Engineer: The target is a VOC domain-containing protein from Cyanobacteriota, possibly just one domain of it: MKFQSMVPMLAVADVGRSIHFYTQTLGFQLMGLLENGGKPFWARFKADEDVELMVTTRDANDDRAEGEFRDVVLYFYPESVERVRAHLIDSGMVVGKTVVTFYGMNEIRITDPDGYELCFGENAQLQEA

The starting design is a 63-residue minibinder: MTNNELFQEMKEALLKAIREELKDEEKAKSYISQLEQIEKDVDPEKRNKYARYVMANLWEDMQ

Where does it sit?

Analyst: Its first and third helices lie against the target's strands, around Met9, Leu34, Phe41, Trp42, Arg44 and Met54, and reach the target loop from Arg58 to Asn61. All structures here are computed, and every verdict on binding comes from a prediction, not a measurement.

Engineer: What does p.Leu6Phe do in the binder's first helix?

Analyst: It brings a large predicted loss. Leu6 packs against the target's Phe41 and Thr57, whereas the phenylalanine variant cannot be placed with confidence. A rigid ring may fit this space poorly.

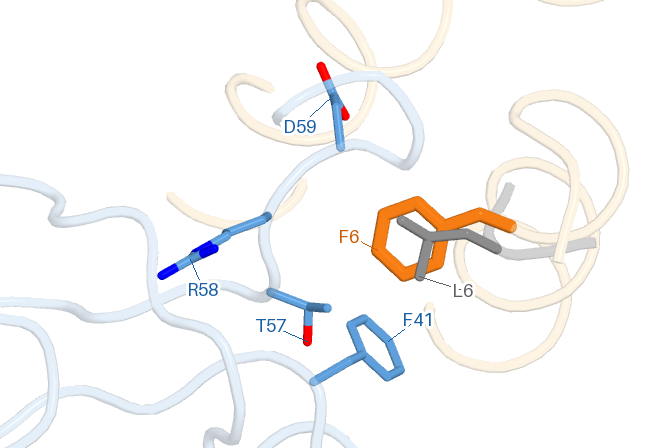
p.Leu6Phe near target Phe41, Thr57 and Asp59, with the old side chain gray, the new one orange and target residues blue. These views use one predicted model apiece and draw its polar contacts as dashes; the discussion ignores those that don't recur across predictions.

Engineer: And p.Glu9Gly, one turn along?

Analyst: The calculation is indifferent, so we keep the starting design. Binder Glu9 hydrogen-bonds to target Asn36 and rests on Phe41, which glycine only grazes. Binder Met1 picks up target Lys39, but the glutamate looks dispensable.

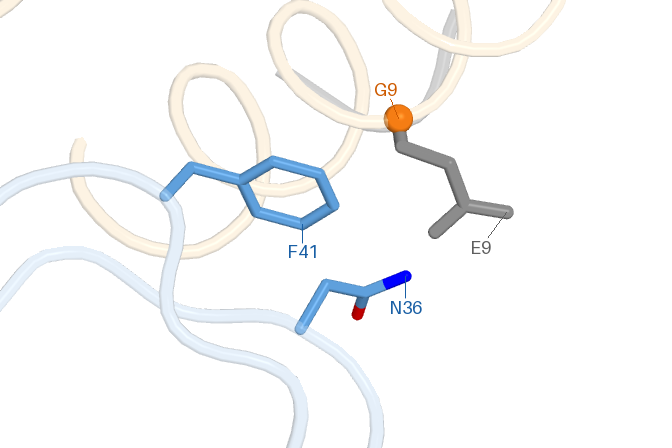
p.Glu9Gly beside target Asn36 and Phe41.

Engineer: How does p.Leu6Lys fare?

Analyst: It is strongly disfavored by the calculation, and no reliable pose emerges. Lysine puts a charge where leucine meets target Phe41 and Thr57. With the phenylalanine result, this suggests that both shape and nonpolar character matter here.

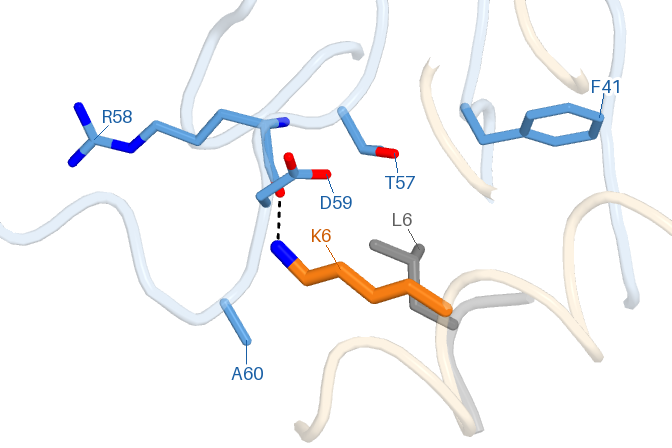
p.Leu6Lys near target Phe41, Thr57 and Asp59.

Engineer: What about p.Glu9Gly/p.Ala13Gly/p.Glu45Gln?

Analyst: The modelled interface improves, and this becomes the best design so far. Glu9 and Ala13 lay against the target's Glu35, Asn36 and Phe41 patch, which the glycines only brush. Binder Leu14 now reaches Phe41, while Leu6 leaves it, Lys16 loses its salt bridge to target Glu35, and Tyr53 leaves target Met9. Position 45 has no steady contact either way. Smaller residues may let the helix settle differently, but no single mutation can take the credit.

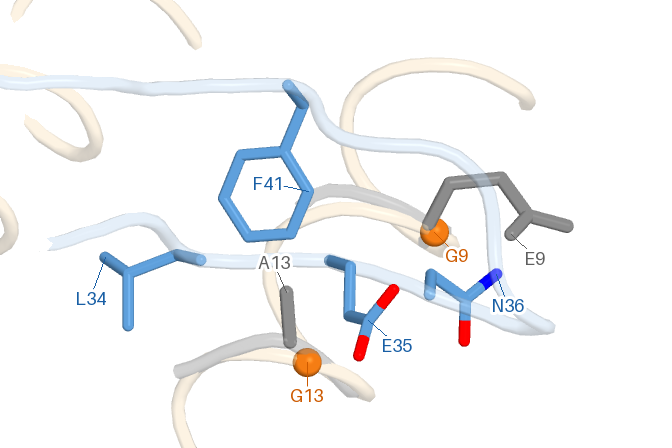
p.Glu9Gly/p.Ala13Gly beside target Leu34, Glu35, Asn36 and Phe41.

Engineer: On that new background, what comes of p.Met1Tyr/p.Asn3His/p.Glu60Arg?

Analyst: A large predicted loss, with no dependable placement. Binder Met1 hardly touched the target, but Asn3 hydrogen-bonded to the Ala60 backbone and Asn61, and Glu60 paired with target Arg44. Arginine facing arginine could repel, though losing Asn3 might matter as much.

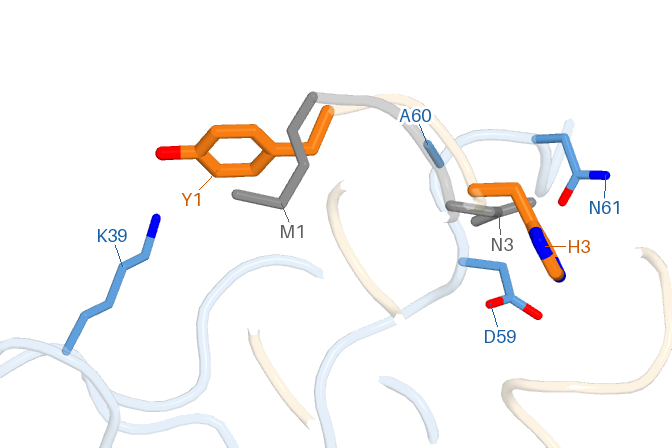
p.Met1Tyr/p.Asn3His near target Lys39, Asp59, Ala60 and Asn61.

Engineer: How about p.Asn3Phe/p.Leu6Ala/p.Asn48Arg?

Analyst: The modelled interface deteriorates sharply, and the pose becomes uncertain. Phenylalanine cannot make Asn3's side-chain hydrogen bonds, alanine offers less than Leu6 to target Thr57, and arginine replaces Asn48's hydrogen bond to target Asp59 with a much longer side chain. These effects cannot be separated.

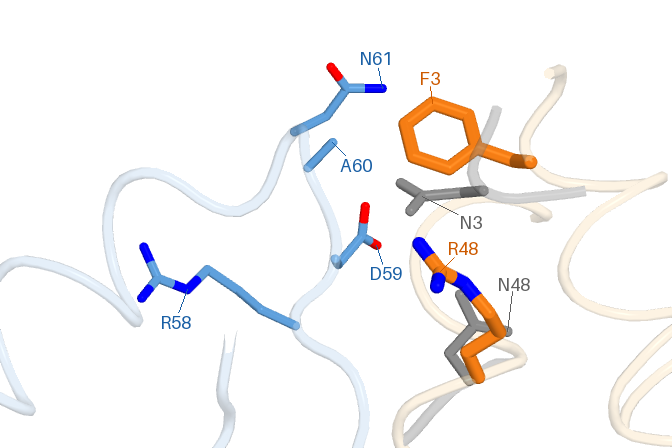
p.Asn3Phe/p.Asn48Arg by the target loop from Arg58 to Asn61.

Engineer: What does p.Gly13Trp give?

Analyst: The calculation disfavors it heavily and finds no convincing pose. Binder Gly13 skims target Glu35, Asn36 and Phe41, so there is probably no room for an indole ring.

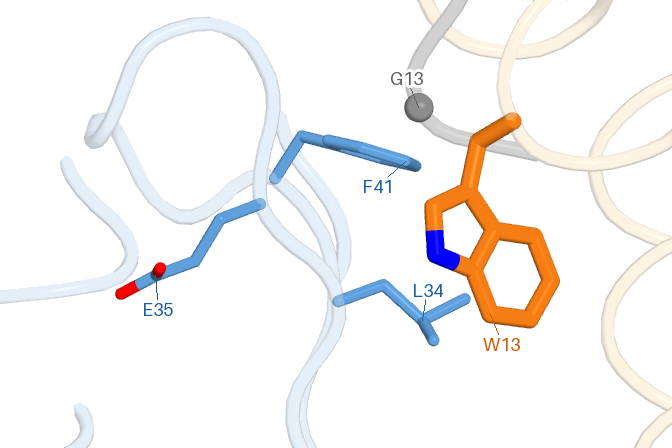
p.Gly13Trp beside target Leu34, Glu35 and Phe41.

Engineer: And p.Glu12Asp/p.Leu14Asn/p.Ala56Asn?

Analyst: The predicted loss is large, with the binder's position unresolved. Glu12 only grazed target Asn36, but Leu14 rested on target Phe41 and Ala56 on target Met54. Polar amides against those greasy surfaces are a plausible cause.

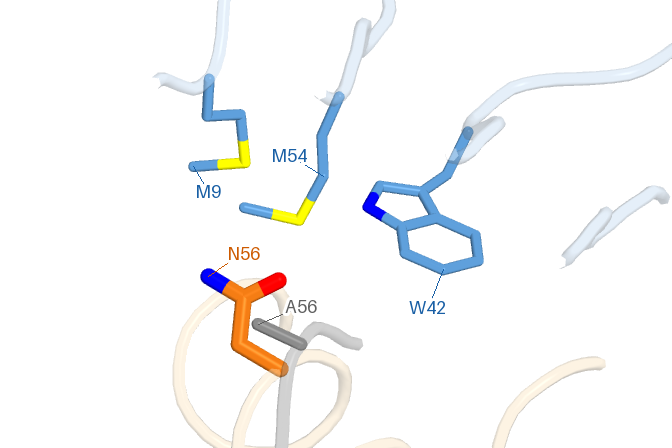
p.Ala56Asn facing target Met9, Trp42 and Met54.

Engineer: What happens with p.Gly13Ala/p.Met55Leu/p.Glu60Asp?

Analyst: The modelled interface deteriorates greatly. Yet Leu55 meets target Leu34, Phe41 and Trp42 as methionine did, and Asp60 keeps the salt bridge to Arg44. Ala13 now packs on Phe41, while binder Leu14 loses that contact. The methyl may hold the helix away, but the contacts explain little of so large a drop.

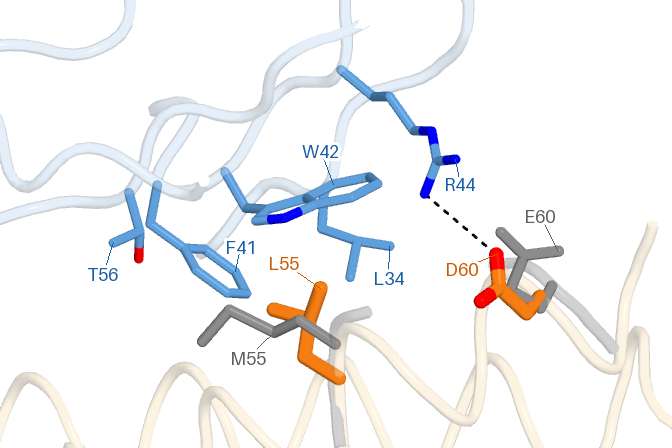
p.Met55Leu/p.Glu60Asp with target Leu34, Phe41, Trp42 and Arg44.

Engineer: How does p.Met10His/p.Arg52His/p.Met55Leu compare?

Analyst: It is strongly disfavored by the calculation, with no trustworthy pose. Binder Met10 and Met55 both lay on target Phe41, and Arg52 formed a salt bridge with target Asp59. Histidine is more polar than methionine, and shorter than arginine and mostly uncharged, so either swap could contribute, as could the branched leucine.

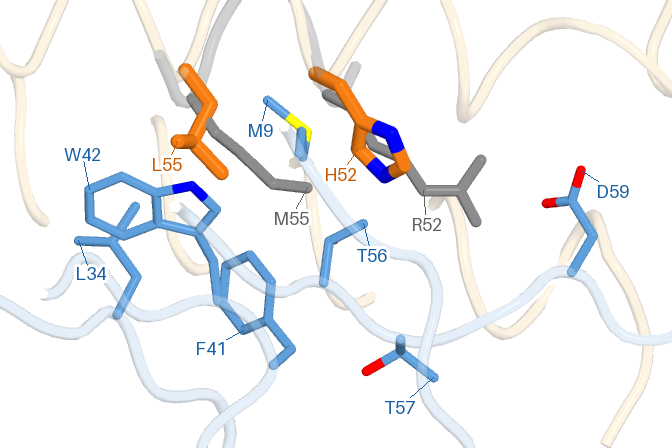
p.Arg52His/p.Met55Leu among target Leu34, Phe41, Trp42, Thr56, Thr57 and Asp59.

Engineer: What about p.Arg52Tyr alone, in the third helix?

Analyst: That gives a large predicted loss. Tyrosine preserves arginine's packing on target Met9 and Thr56 and its hydrogen bond to the Thr57 backbone. It gives up the hydrogen bond to Thr56 and the salt bridge with Asp59, so those polar contacts appear important.

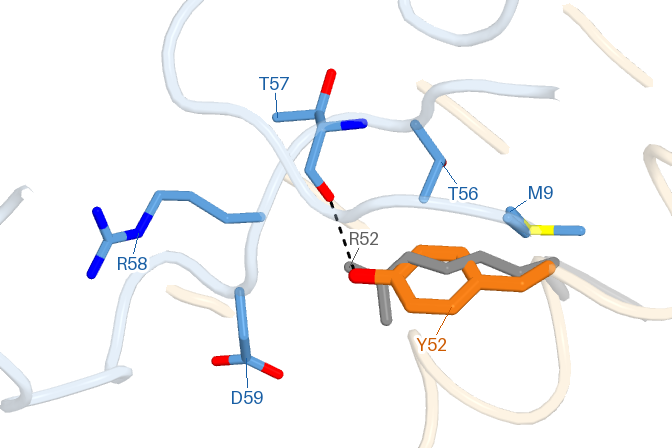
p.Arg52Tyr with target Met9, Thr56, Thr57 and Asp59.

Engineer: And p.Ala17Phe/p.Ala56Leu/p.Glu60Asn?

Analyst: The prediction is essentially unchanged, so these are not kept. Phe17 packs on target Leu34, which alanine scarcely reached, and Leu56 adds target Met9 and Trp42 to Met54. However, Asn60 drops the Arg44 salt bridge, binder Trp59 loses target Met31 and Arg44, and Asn3 stops packing on Asp59. Gains and losses may cancel.

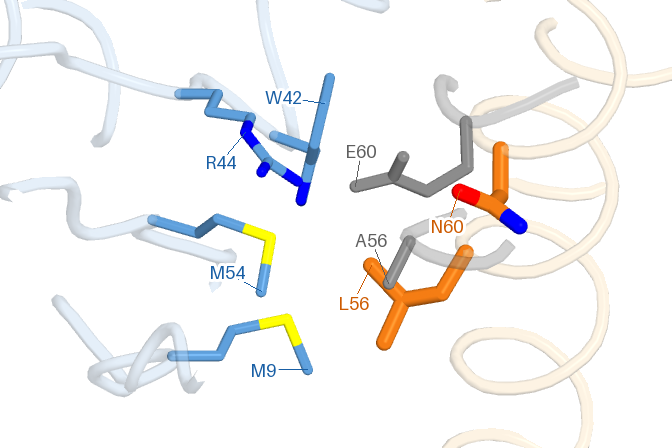
p.Ala56Leu/p.Glu60Asn near target Met9, Trp42, Arg44 and Met54.

Engineer: What does p.Ser33Ala do in the second helix?

Analyst: The calculation sees no real difference, and serine stays. Alanine generally suits helices, but neither residue makes lasting contact with the target.

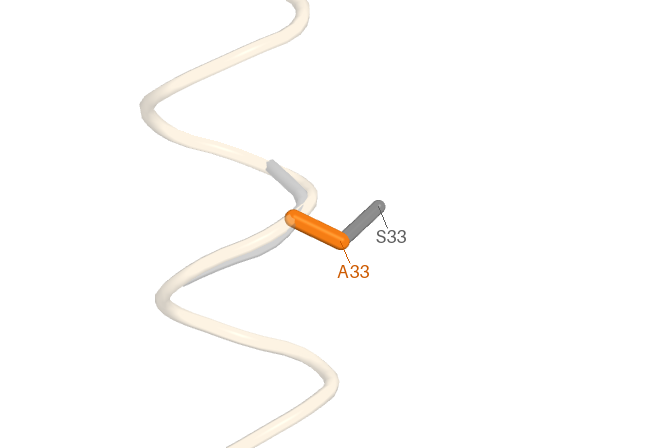
p.Ser33Ala, with no target residue close enough to draw.

Engineer: How about p.Gly13Pro/p.Leu14Phe/p.Asn48Thr?

Analyst: The modelled interface deteriorates severely, leaving no confident placement. Proline may distort the first helix where it passes close to the target. Phenylalanine also enlarges Leu14's contact point on target Phe41, and threonine replaces the asparagine that bonded to target Asp59, so the blame is uncertain.

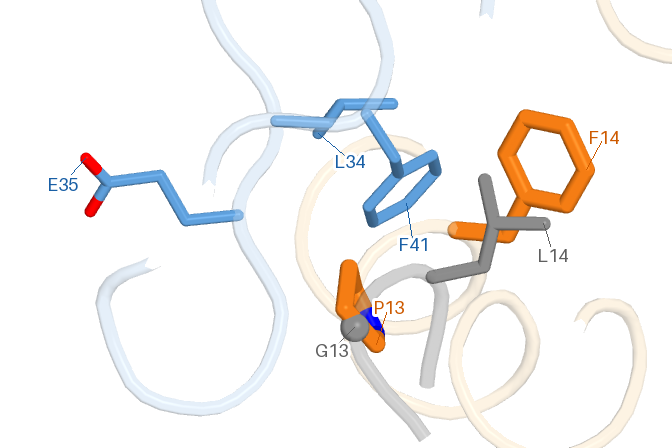
p.Gly13Pro/p.Leu14Phe beside target Leu34, Glu35 and Phe41.

Engineer: What is the result for p.Arg52Lys?

Analyst: A predicted loss, clear but milder than with tyrosine. Lysine still lies on target Met9 and Thr56, but forms neither the hydrogen bonds to Thr56 and Thr57 nor the Asp59 salt bridge. Charge alone seems insufficient: arginine's longer reach and flat guanidinium group can serve several partners at once.

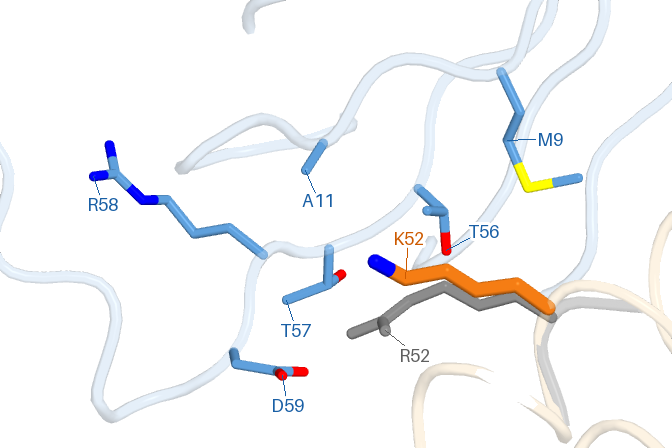
p.Arg52Lys with target Met9, Thr56, Thr57 and Asp59.

Engineer: And p.Glu36Asp/p.Asn48Leu/p.Ala56Pro?

Analyst: This is favored by the calculation and becomes the best design so far. Pro56 touches target Met9 and Trp42 as well as alanine's partner Met54. Leu48 trades the hydrogen bond to target Asp59 for packing, and binder position 36 stays off the interface. Elsewhere, Gly9's backbone bonds to target Asn36, Leu6 reaches Ala60 and Met10 reaches Thr57, while Asn3 and Trp59 lose packing on Ala60 and Arg44, respectively. Proline's compact ring may suit this nonpolar patch, but Leu56 met the same residues in a step without net gain, and neither was tested alone.

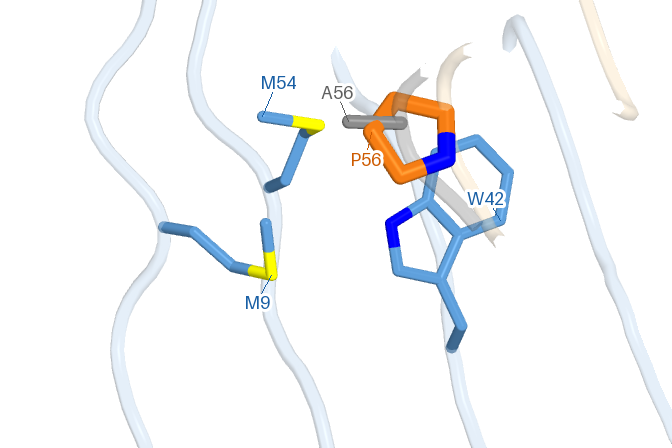
p.Ala56Pro facing target Met9, Trp42 and Met54.

Engineer: Building on that, what does p.Gln37Glu do?

Analyst: The modelled interface improves, so glutamate is carried forward. Neither side chain at this second-helix position steadily touches the target. Binder Trp59 regains its packing on target Arg44, but the contacts do not reveal why, and the effect is presumably indirect.

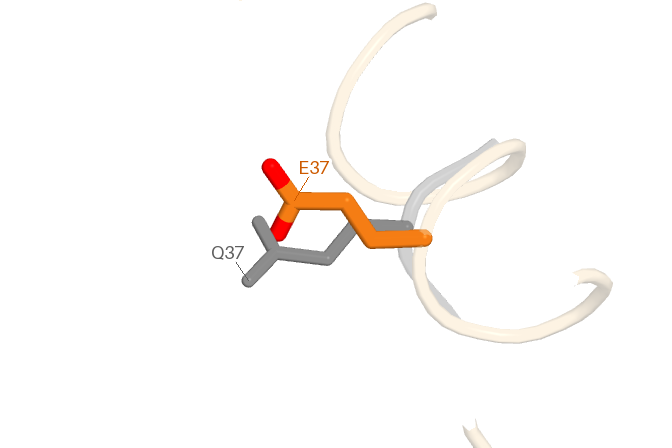
p.Gln37Glu, with no target residue near enough to show.

Engineer: What about p.Met1Ala/p.Asn3Ser/p.Leu14Lys?

Analyst: It brings a large predicted loss, and the pose is unreliable. Met1 contributed little contact, but serine may be too short for Asn3's bonds to target Ala60 and Asn61, and lysine brings charge to Leu14's spot on target Phe41. Either could be responsible.

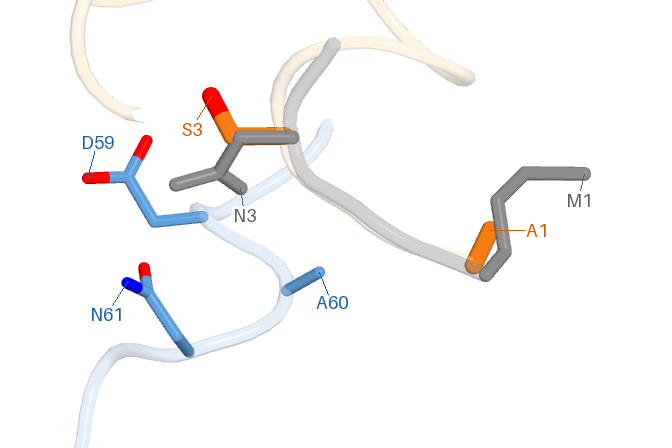
p.Met1Ala/p.Asn3Ser overlaid on the earlier design's pose, near target Asp59, Ala60 and Asn61.

Engineer: Which design is best overall?

Analyst: The one carrying p.Glu9Gly/p.Ala13Gly/p.Glu36Asp/p.Gln37Glu/p.Glu45Gln/p.Asn48Leu/p.Ala56Pro. The calculation favors it far above the start, and its interface is confidently modelled.

Its sequence is: MTNNELFQGMKEGLLKAIREELKDEEKAKSYISQLDEIEKDVDPQKRLKYARYVMPNLWEDMQ

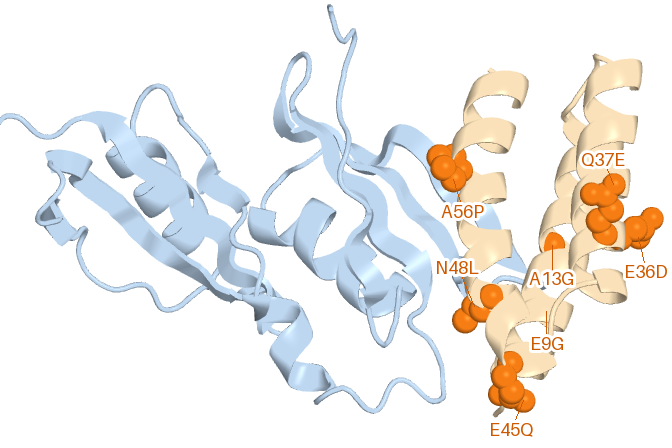
The final complex, with the target pale blue, the binder pale orange and side chains that differ from the start as orange spheres.

Engineer: So what does this target want from a binder?

Analyst: The predictions favor nonpolar cover for its strands, with polar anchors around the edge. Binder Met10, Leu14 and Met55 cover target Phe41, with Met55 also meeting Leu34 and Trp42. Pro56 sits against target Met9, Trp42 and Met54, and Trp59 spans Met31, Gly32, Trp42 and Arg44. Glycines at binder positions 9 and 13 appear to suit the close approach to target Asn36.

The clearest single-position preferences are Leu6, against target Thr57, and Arg52, which bonds to the Thr57 backbone and pairs with Asp59. Binder Asn3 holds target Ala60 and Asn61, and Glu60 pairs with Arg44, although neither was changed alone and one variant loses that salt bridge without net cost.

The predictions argue against phenylalanine or lysine at binder position 6, bulk at 13, and replacing Arg52, even with lysine. More tentatively, since the evidence comes from combined mutations, they favor keeping Asn3 and avoiding polar side chains at 10, 14 and 56.